Swaps in a minibinder against a Runella TerB family protein

The target was a TerB family tellurite resistance protein from Runella sp. SP2, or possibly one domain of it.

Target sequence: MFNGCIEVRWGESLLALSFYNKTNMRMSPYIFSGLGSAAYALIKADGQERSLDSLSARYILLEQKPHGIQAINTFLLREHHNSTTEEAYHFAMDCFRKHRGKLTPEVKSKLLTVMEQIMEADNRISPREINFMEKFKDDLEKF

Starting binder sequence: DLEVRIRIPESDDEEEQAIIIIFAIADFLVRVLSDSYDFDDINDLFTEITEESILAVVNGEPLTFTIDGVDVEITYEGNTLTMRLTRQ

Co-folded model of the target and the binder:
């Protein structure tokens, strides 16, 4: 079960949930497309326990405000197309680069936190996942 | 016309039901649209389908939109999610 990172639970009225922090209001839906594609690339790069990791990633992505559904949609689209790690990673980096005016330090930190949560969700962290995250952090900081 | 109906399991946990419905809608749209559109086109379309509109389906409001002459209607009633495609 995921906790501690979500200010608002699912099941409440969306109108009653209109209160969210300014960081969420600044984020473009395309940055969430990038997040969804990056999450797919992370899971694809690991290669093991893919189906269980995918479910955890979907829940974590869905809970992100304000465009978690966009992240989910992109993630599922990548799975349906059985995209390679390289295709998904390149797309994610293109999303971030094209929208770099929205990548404040706060947004970059959120992206890293979400990806780390996905990596840690099954209580196993592989060397491939560690290497992926190191590259992701380095590349994200170039924007 | 294409119509898909999915019975959503009864549950005391309304959040669990909402999550199942959200995933089902996303999966339907991905599967149906991927036959005719490439990744970038579908991903761009998804930026126009808001979280608010999908959650409204859980509360009984229909989600409707049109893509290249195809009308899409998604409704939820009586634990049955109905997703319909109609060519104009």
């Amino acid at each position: 079960m995921f906790n501690g990172c979500i200010e608002v639970r699912w099941g409440e009225s969306l109108l009653a949930l209109s209160f969210y922090n300014k960081t969420n209001m600044r984020m473009s839906p395309y940055i969430f497309s990038g997040l969804g594609s990056a999450a797919y690339a992370l899971i694809k790069a690991d290669g093991q326990e893919r189906s269980l990791d995918s479910l955890s990633a979907r829940y974590i992505l869905l809970e992100q405000k304000p465009h978690g559904i966009q992240a989910i949609n992109t993630f599922l689209l990548r799975e349906h197309h059985n995209s390679t790690t390289e295709e998904a990673y390149h797309f994610a980096m293109d999303c971030f680069r094209k929208h770099r005016g929205k990548l404040t330090p706060e947004v970059k930190s959120k992206l890293l936190t979400v990806m780390e949560q996905i990596m840690e969700a099954d209580n196993r962290i592989s060397p491939r996942e560690i290497n992926f995250m190191e590259k992701f952090k380095d590349d994200l900081e170039k924007f | 016309d294409l119509e898909v109906r999915i019975r959503i399991p009864e549950s005391d946990d309304e959040e669990e039901q909402a999550i199942i419905i959200i995933f089902a809608i996303a999966d339907f749209l991905v599967r149906v649209l991927s036959d005719s559109y490439d990744f970038d086109d579908i991903n761009d379309l998804f930026t126009e389908i808001t979280e608010e509109s999908i959650l409204a389906v859980v509360n009984g409001e229909p989600l409707t939109f049109t893509i290249d002459g195809v009308d899409v209607e998604i409704t939820y009633e009586g634990n049955t999610l109905t997703m319909r495609l109609t060519r104009q």

All structures and binding outcomes here were predicted by computer, and none was measured.

The first mutant combined I42L and F46H in the binder's second helix and was predicted to bind far worse than the starting design. I42 had rested against target L77, and F46 against target N73. The mutant could not be placed reliably on the target, so its contacts were unknown. Histidine is more polar than phenylalanine and leucine branches differently from isoleucine, so either swap could have disturbed the fit.

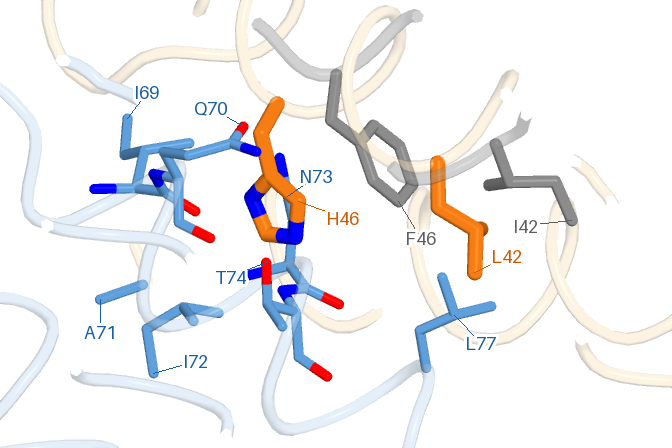
I42L and F46H laid onto the earlier pose near target N73 and L77, with old side chains gray, new ones orange and target residues blue. Only one of the repeated predictions is pictured each time, with dashes for its possible hydrogen bonds; the discussion ignores those that don't recur across predictions.

S34G, in the first helix, was computed to be unfavorable. The serine had formed a hydrogen bond with target H81, and glycine kept a bond to that residue through its backbone. The binder moved, bringing its D35 into contact with target H80 and its F46 against target L77. These gains did not explain the decline, though glycine's tendency to loosen helices may have contributed.

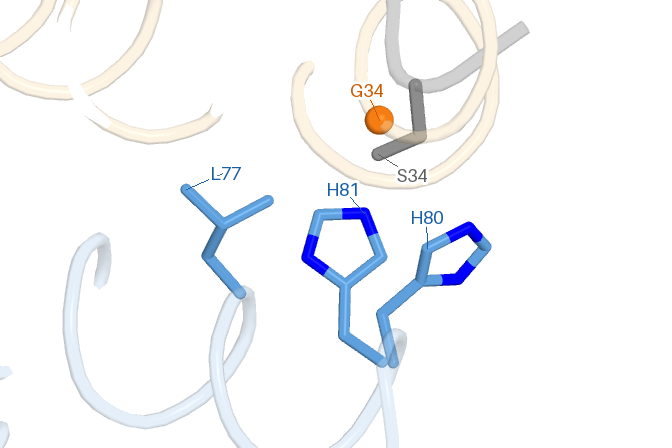
S34G beside target L77, H80 and H81.

With E51L and E52K in the third helix, predicted affinity was far lower. E51 had made a salt bridge with target K65 and leaned on target I69, while E52 only grazed target L14. No dependable bound structure emerged. Removing two negative charges and adding a positive one near a target lysine was a plausible cause, but neither swap was tested alone.

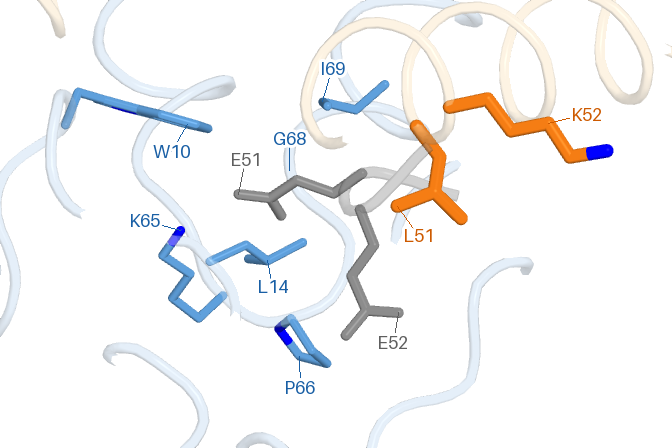
E51L and E52K laid onto the earlier pose near target L14, K65 and I69.

The mutant carrying I22V and E52Q was far inferior by the score. Binder I22, in the first helix, had sat against target I69, and E52 had little contact beyond a brush with target L14. The model found no convincing placement for this mutant. Valine may have left a hydrophobic contact underfilled, although the lost charge at position 52 could also have mattered.

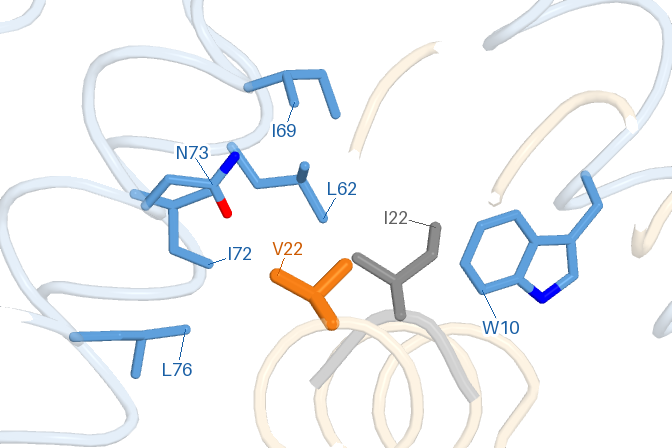
I22V among target L62, I69 and I72.

Pairing I19V with R31Y in the first helix gave a binder predicted to bind worse. V19 met target Y59 and L62 just as isoleucine had, and Y31, like the arginine before it, only skimmed target H80. With the same partners on both sides, the contacts offered no clear explanation. A slightly looser fit from the shorter valine was one possibility.

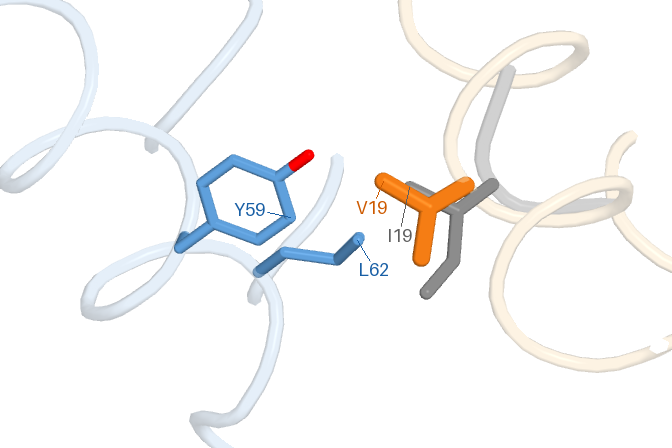
I19V next to target Y59 and L62.

V30L together with I42F was computed to be highly unfavorable. From the first helix, V30 had nestled against target L76, L77 and H80, while I42 reached the same L77 from the second. The mutant's position on the target was left uncertain. Both replacements were hydrophobic but larger, which suggested crowding around target L77 without showing which side chain was responsible.

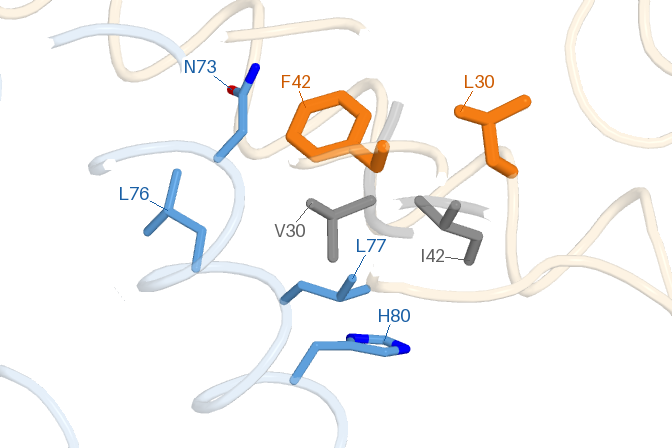
V30L and I42F laid onto the earlier pose around target L76, L77 and H80.

Predicted affinity was lower for F23H. In the binder's first helix, the phenylalanine had lain against target R58, Y59, L62 and I72, and histidine kept all but L62. Elsewhere, binder S34 gained a contact with target H80, and binder E51 lost its salt bridge with target K65. A polar ring probably suited this largely hydrophobic patch less well.

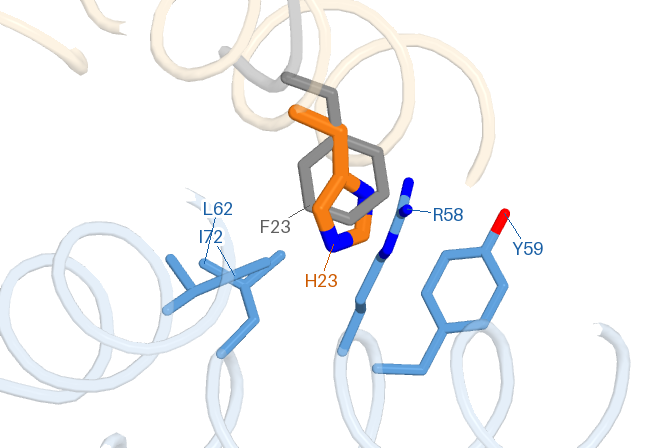
F23H with target R58, Y59, L62 and I72.

The mutant with S36F and N43Q was about level with the starting design by the score. Position 36, in the first helix, had no lasting target contact with either side chain. In the second helix, Q43 preserved the asparagine's hydrogen bonds to target S33 and T74 and also pressed against target T74 and F91. Binder F39 traded target F91 for H81, and binder F46 reached target L77. The site seemed to accept a longer amide that could make the same bonds.

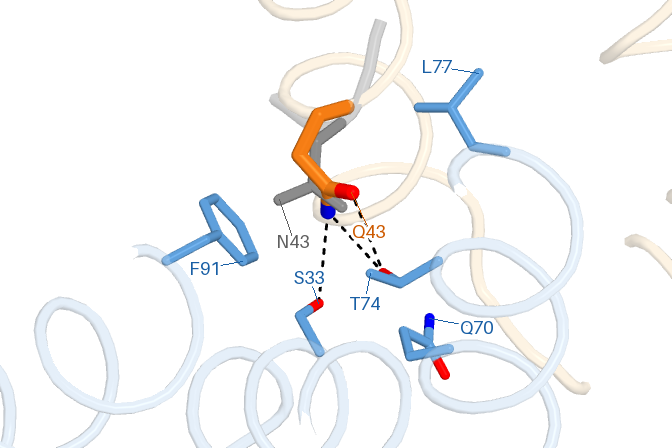
N43Q near target S33, T74 and F91.

E15D with F39T was predicted to bind much worse. Binder E15, in the first helix, had only a faint contact with target R9, whereas F39 in the second lay among target L77, R78 and F91. No trustworthy complex was obtained. Replacing that broad aromatic surface with a small polar side chain seemed the likelier cause, though the two swaps were not separated.

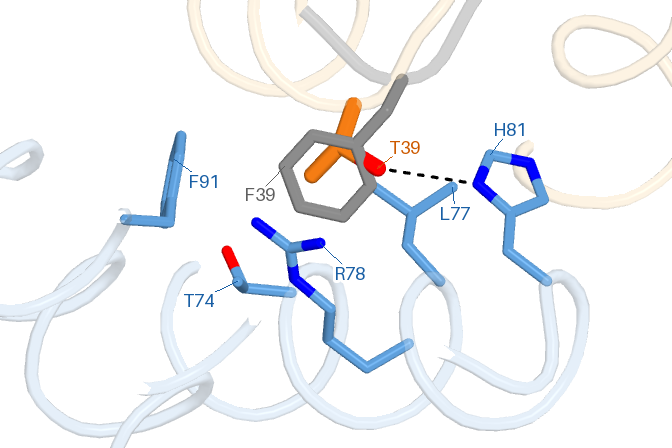
F39T near target L77, R78 and F91.

A26R and R31E, both in the first helix, left predicted affinity far lower. A26 had lightly touched target N73 and L76, and R31 had done the same with target H80. The model could not settle on a binding arrangement. Light contact need not mean spare room, and a long, charged arginine may not have fitted where alanine had. The charge reversal at position 31 was another candidate.

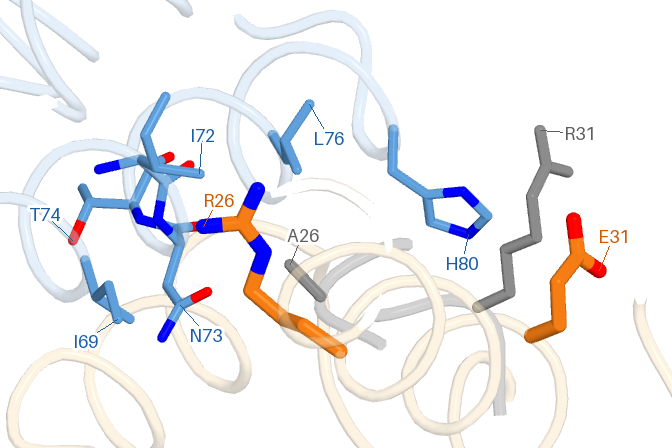
A26R and R31E laid onto the earlier pose near target N73, L76 and H80.

The combination of A26G and I42V was computed to be favorable, and this mutant replaced the starting design as the best design so far. G26 stayed at the fringe of target N73 and L76, and V42 kept the contact with target L77. The binder settled differently, with its I22 now meeting target L62 in place of its F23. Smaller residues may have let the helices seat more comfortably, in keeping with the poor results of earlier mutants containing R26, L42 or F42. Neither swap could be credited alone.

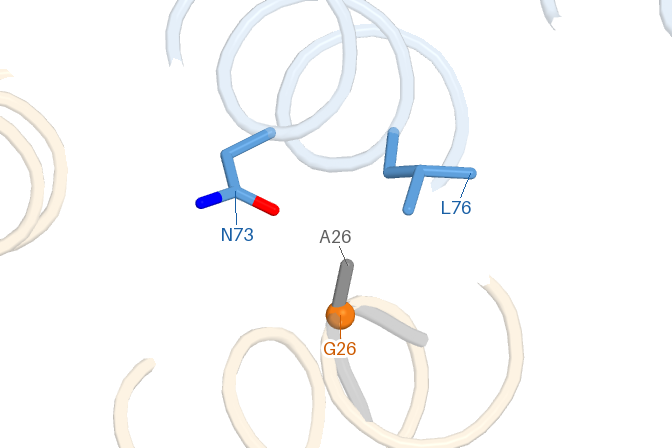
A26G near target N73 and L76, with the old binder laid onto the new pose.

Adding T47V and T50N gave a mutant that was superior by the score, and both swaps were carried forward. In the second helix, T47 had rested on target P29 and Y30 and made a backbone hydrogen bond to target Q70. Valine kept all of this and added a close contact with Q70, while binder N43 gained a hydrogen bond to the same residue. In the following loop, N50 gave up threonine's slight contact with target E12. Exchanging a hydroxyl for a methyl plausibly suited the proline and tyrosine surface, but the loop swap might have shared in the gain.

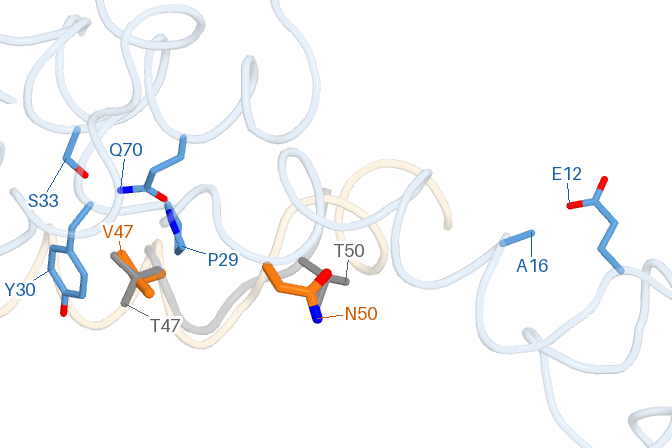
T47V and T50N with target E12, P29, Y30 and Q70.

F46S was predicted to bind far worse than the best design so far. The phenylalanine had covered target N73, and with serine the binder had no reliable placement. Although asparagine is polar, a small hydrogen-bonding partner apparently could not substitute for nonpolar bulk against it. The earlier mutant containing F46H had pointed the same way.

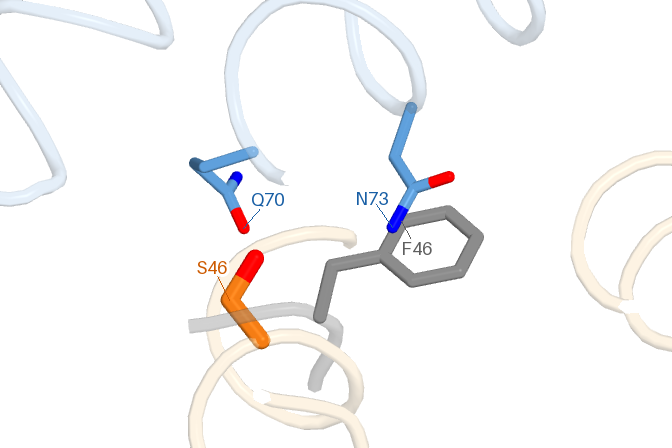
F46S laid onto the earlier pose beside target Q70 and N73.

For F46L, predicted affinity was higher, and the mutant became the best design so far. Leucine still lay against target N73. The binder adjusted its position, so that its F39 reached target H81 and its N43 reached target F91. Taken with the serine and histidine results, this suggested that position 46 needed a sizeable hydrophobic side chain but not a ring, and that leucine let its neighbors approach more closely.

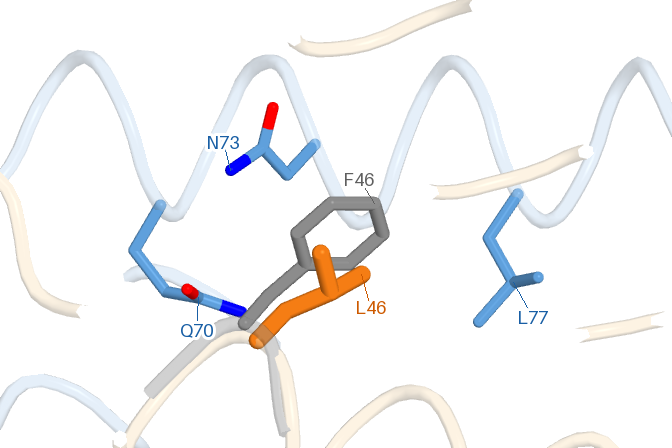
F46L with target Q70, N73 and L77.

E16D combined with I54L was inferior by the score. In the first helix, E16 had been hydrogen bonded to target Y59, but the shorter aspartate made no steady contact. In the third helix, L54 met target I69 as isoleucine had, and the binder sat somewhat differently overall. The lost hydrogen bond was the most visible explanation, though the altered shape at position 54 could not be excluded.

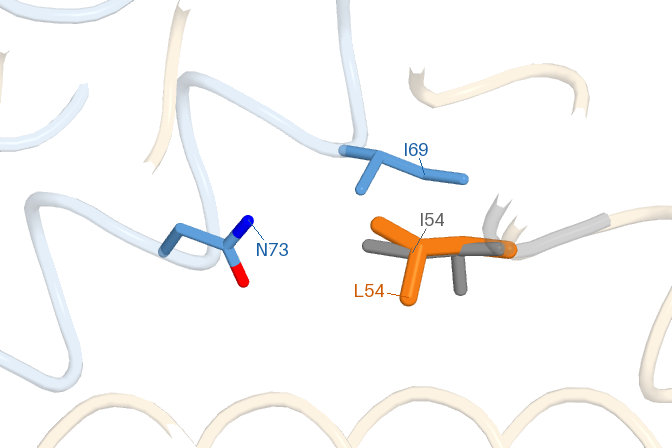
I54L near target I69 and N73.

F23L made little difference to predicted affinity and was not kept. In the best design so far, F23 touched target R58, Y59, L62 and I72. Leucine retained only R58 and I72 as the binder repositioned. Since histidine had been unfavorable here in an earlier design, hydrophobic character appeared to matter more than a ring or a wide spread of contacts.

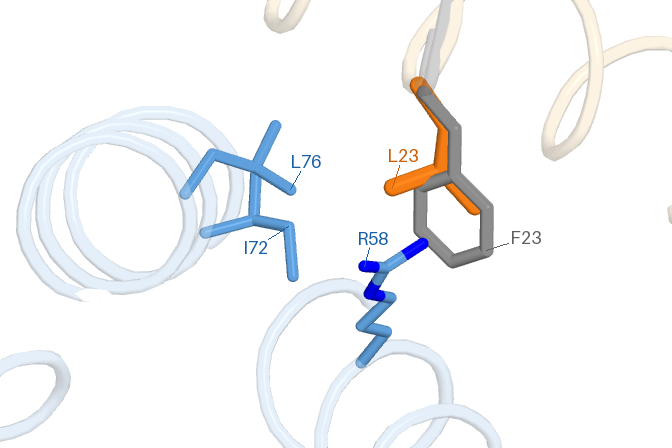
F23L near target R58 and I72, with the old binder laid onto the new pose.

The swap I21V was computed to be roughly neutral and was also left behind. Neither residue at this first-helix position made a sustained contact with the target. The binder's placement changed, but trimming one methyl group away from the interface seemed to be of little consequence.

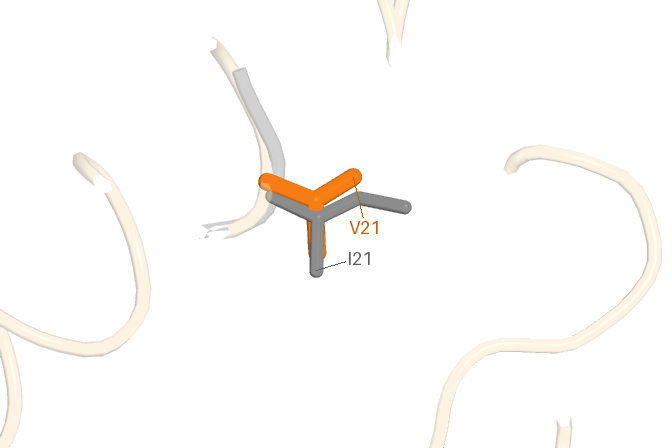
I21V, with no target residue close enough to be drawn.

The S34Y mutant was predicted to bind worse. By this stage, binder S34 only brushed target L77, H80 and H81. Tyrosine made fuller contact with both histidines, and the binder shifted. The bulky ring may have nudged the helix out of a better position. As glycine had also been unfavorable, serine seemed to offer a useful balance of small size and backbone restraint.

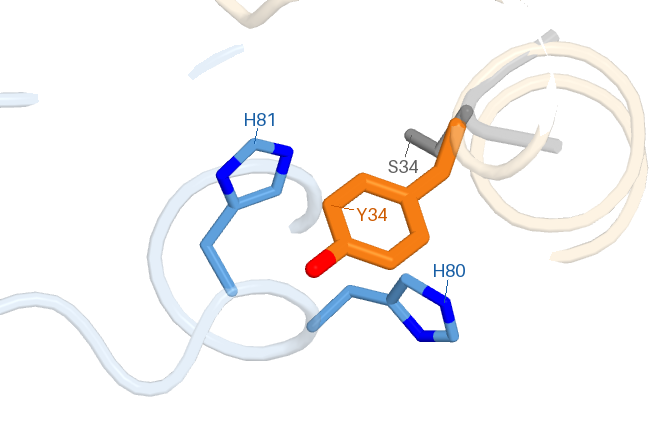
S34Y beside target H80 and H81, with the old binder laid onto the new pose.

V30I with S34G was far inferior by the score. V30 had contacted target L76, L77 and H80, whereas isoleucine met L77 and H81, and G34 lost the serine's light contacts. As the binder moved, its F23 came away from target L62 and I72, so the disturbance extended along the first helix. S34G alone had been less damaging in the starting design, which hinted that extra bulk at position 30 added to the cost, although the backgrounds differed.

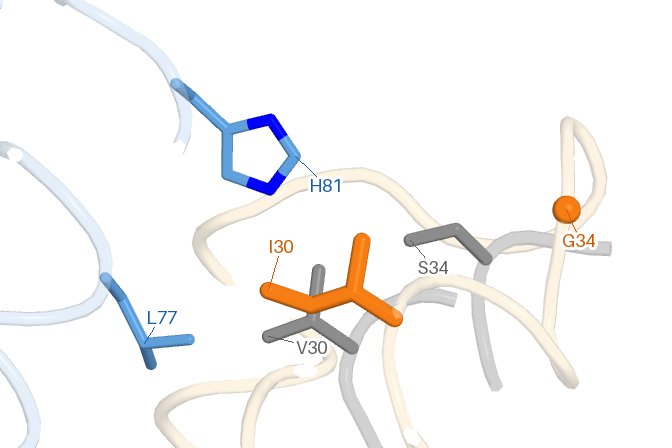
V30I and S34G near target L77 and H81, with the old binder laid onto the new pose.

The best design overall was the F46L mutant, which also carried A26G, I42V, T47V and T50N. It was predicted to bind far better than the starting design, and its interface was modelled with confidence.

Final binder sequence: DLEVRIRIPESDDEEEQAIIIIFAIGDFLVRVLSDSYDFDDVNDLLVEINEESILAVVNGEPLTFTIDGVDVEITYEGNTLTMRLTRQ

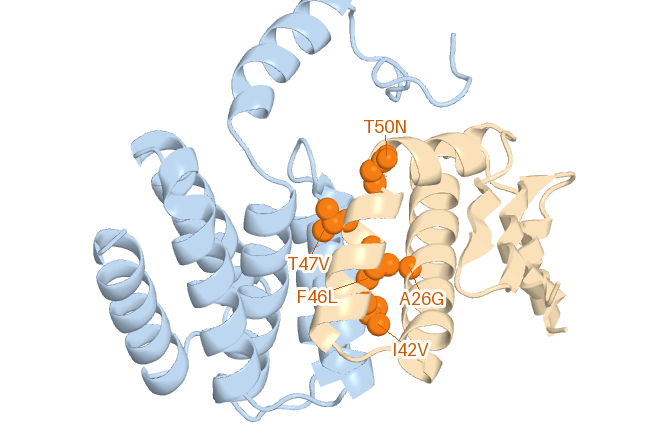
The final complex, with the target pale blue, the binder pale orange and side chains that differ from the start as orange spheres.

Overall, the predictions favored a closely fitted, mostly hydrophobic binding face. Binder I19, I22 and F23 covered the area around target Y59, L62, I69 and I72, with leucine tolerated at position 23. Binder V30, F39 and V42 surrounded target L77, and F39 extended to target R78, H81 and F91. Binder V47 lay against target P29 and Y30, while binder E51, I54 and L55 gathered at target I69. The clearest single preference was for leucine at binder position 46, against target N73.

The favored design also kept polar side chains where the target offered hydrogen bonds: binder E16 to target Y59, binder D44 to target Y30, and binder N43 to target S33, Q70 and T74. Glutamine appeared acceptable at position 43.

The predictions argued against histidine at binder position 23, serine at 46, and either glycine or tyrosine at 34. Less certainly, because the evidence came from paired swaps, they disfavored added bulk at 26, 30 and 42, smaller side chains at 16, 19, 22 and 39, and loss of the glutamates at 51 and 52. On this target, a compact side chain that fitted its site was generally predicted to do better than a larger one.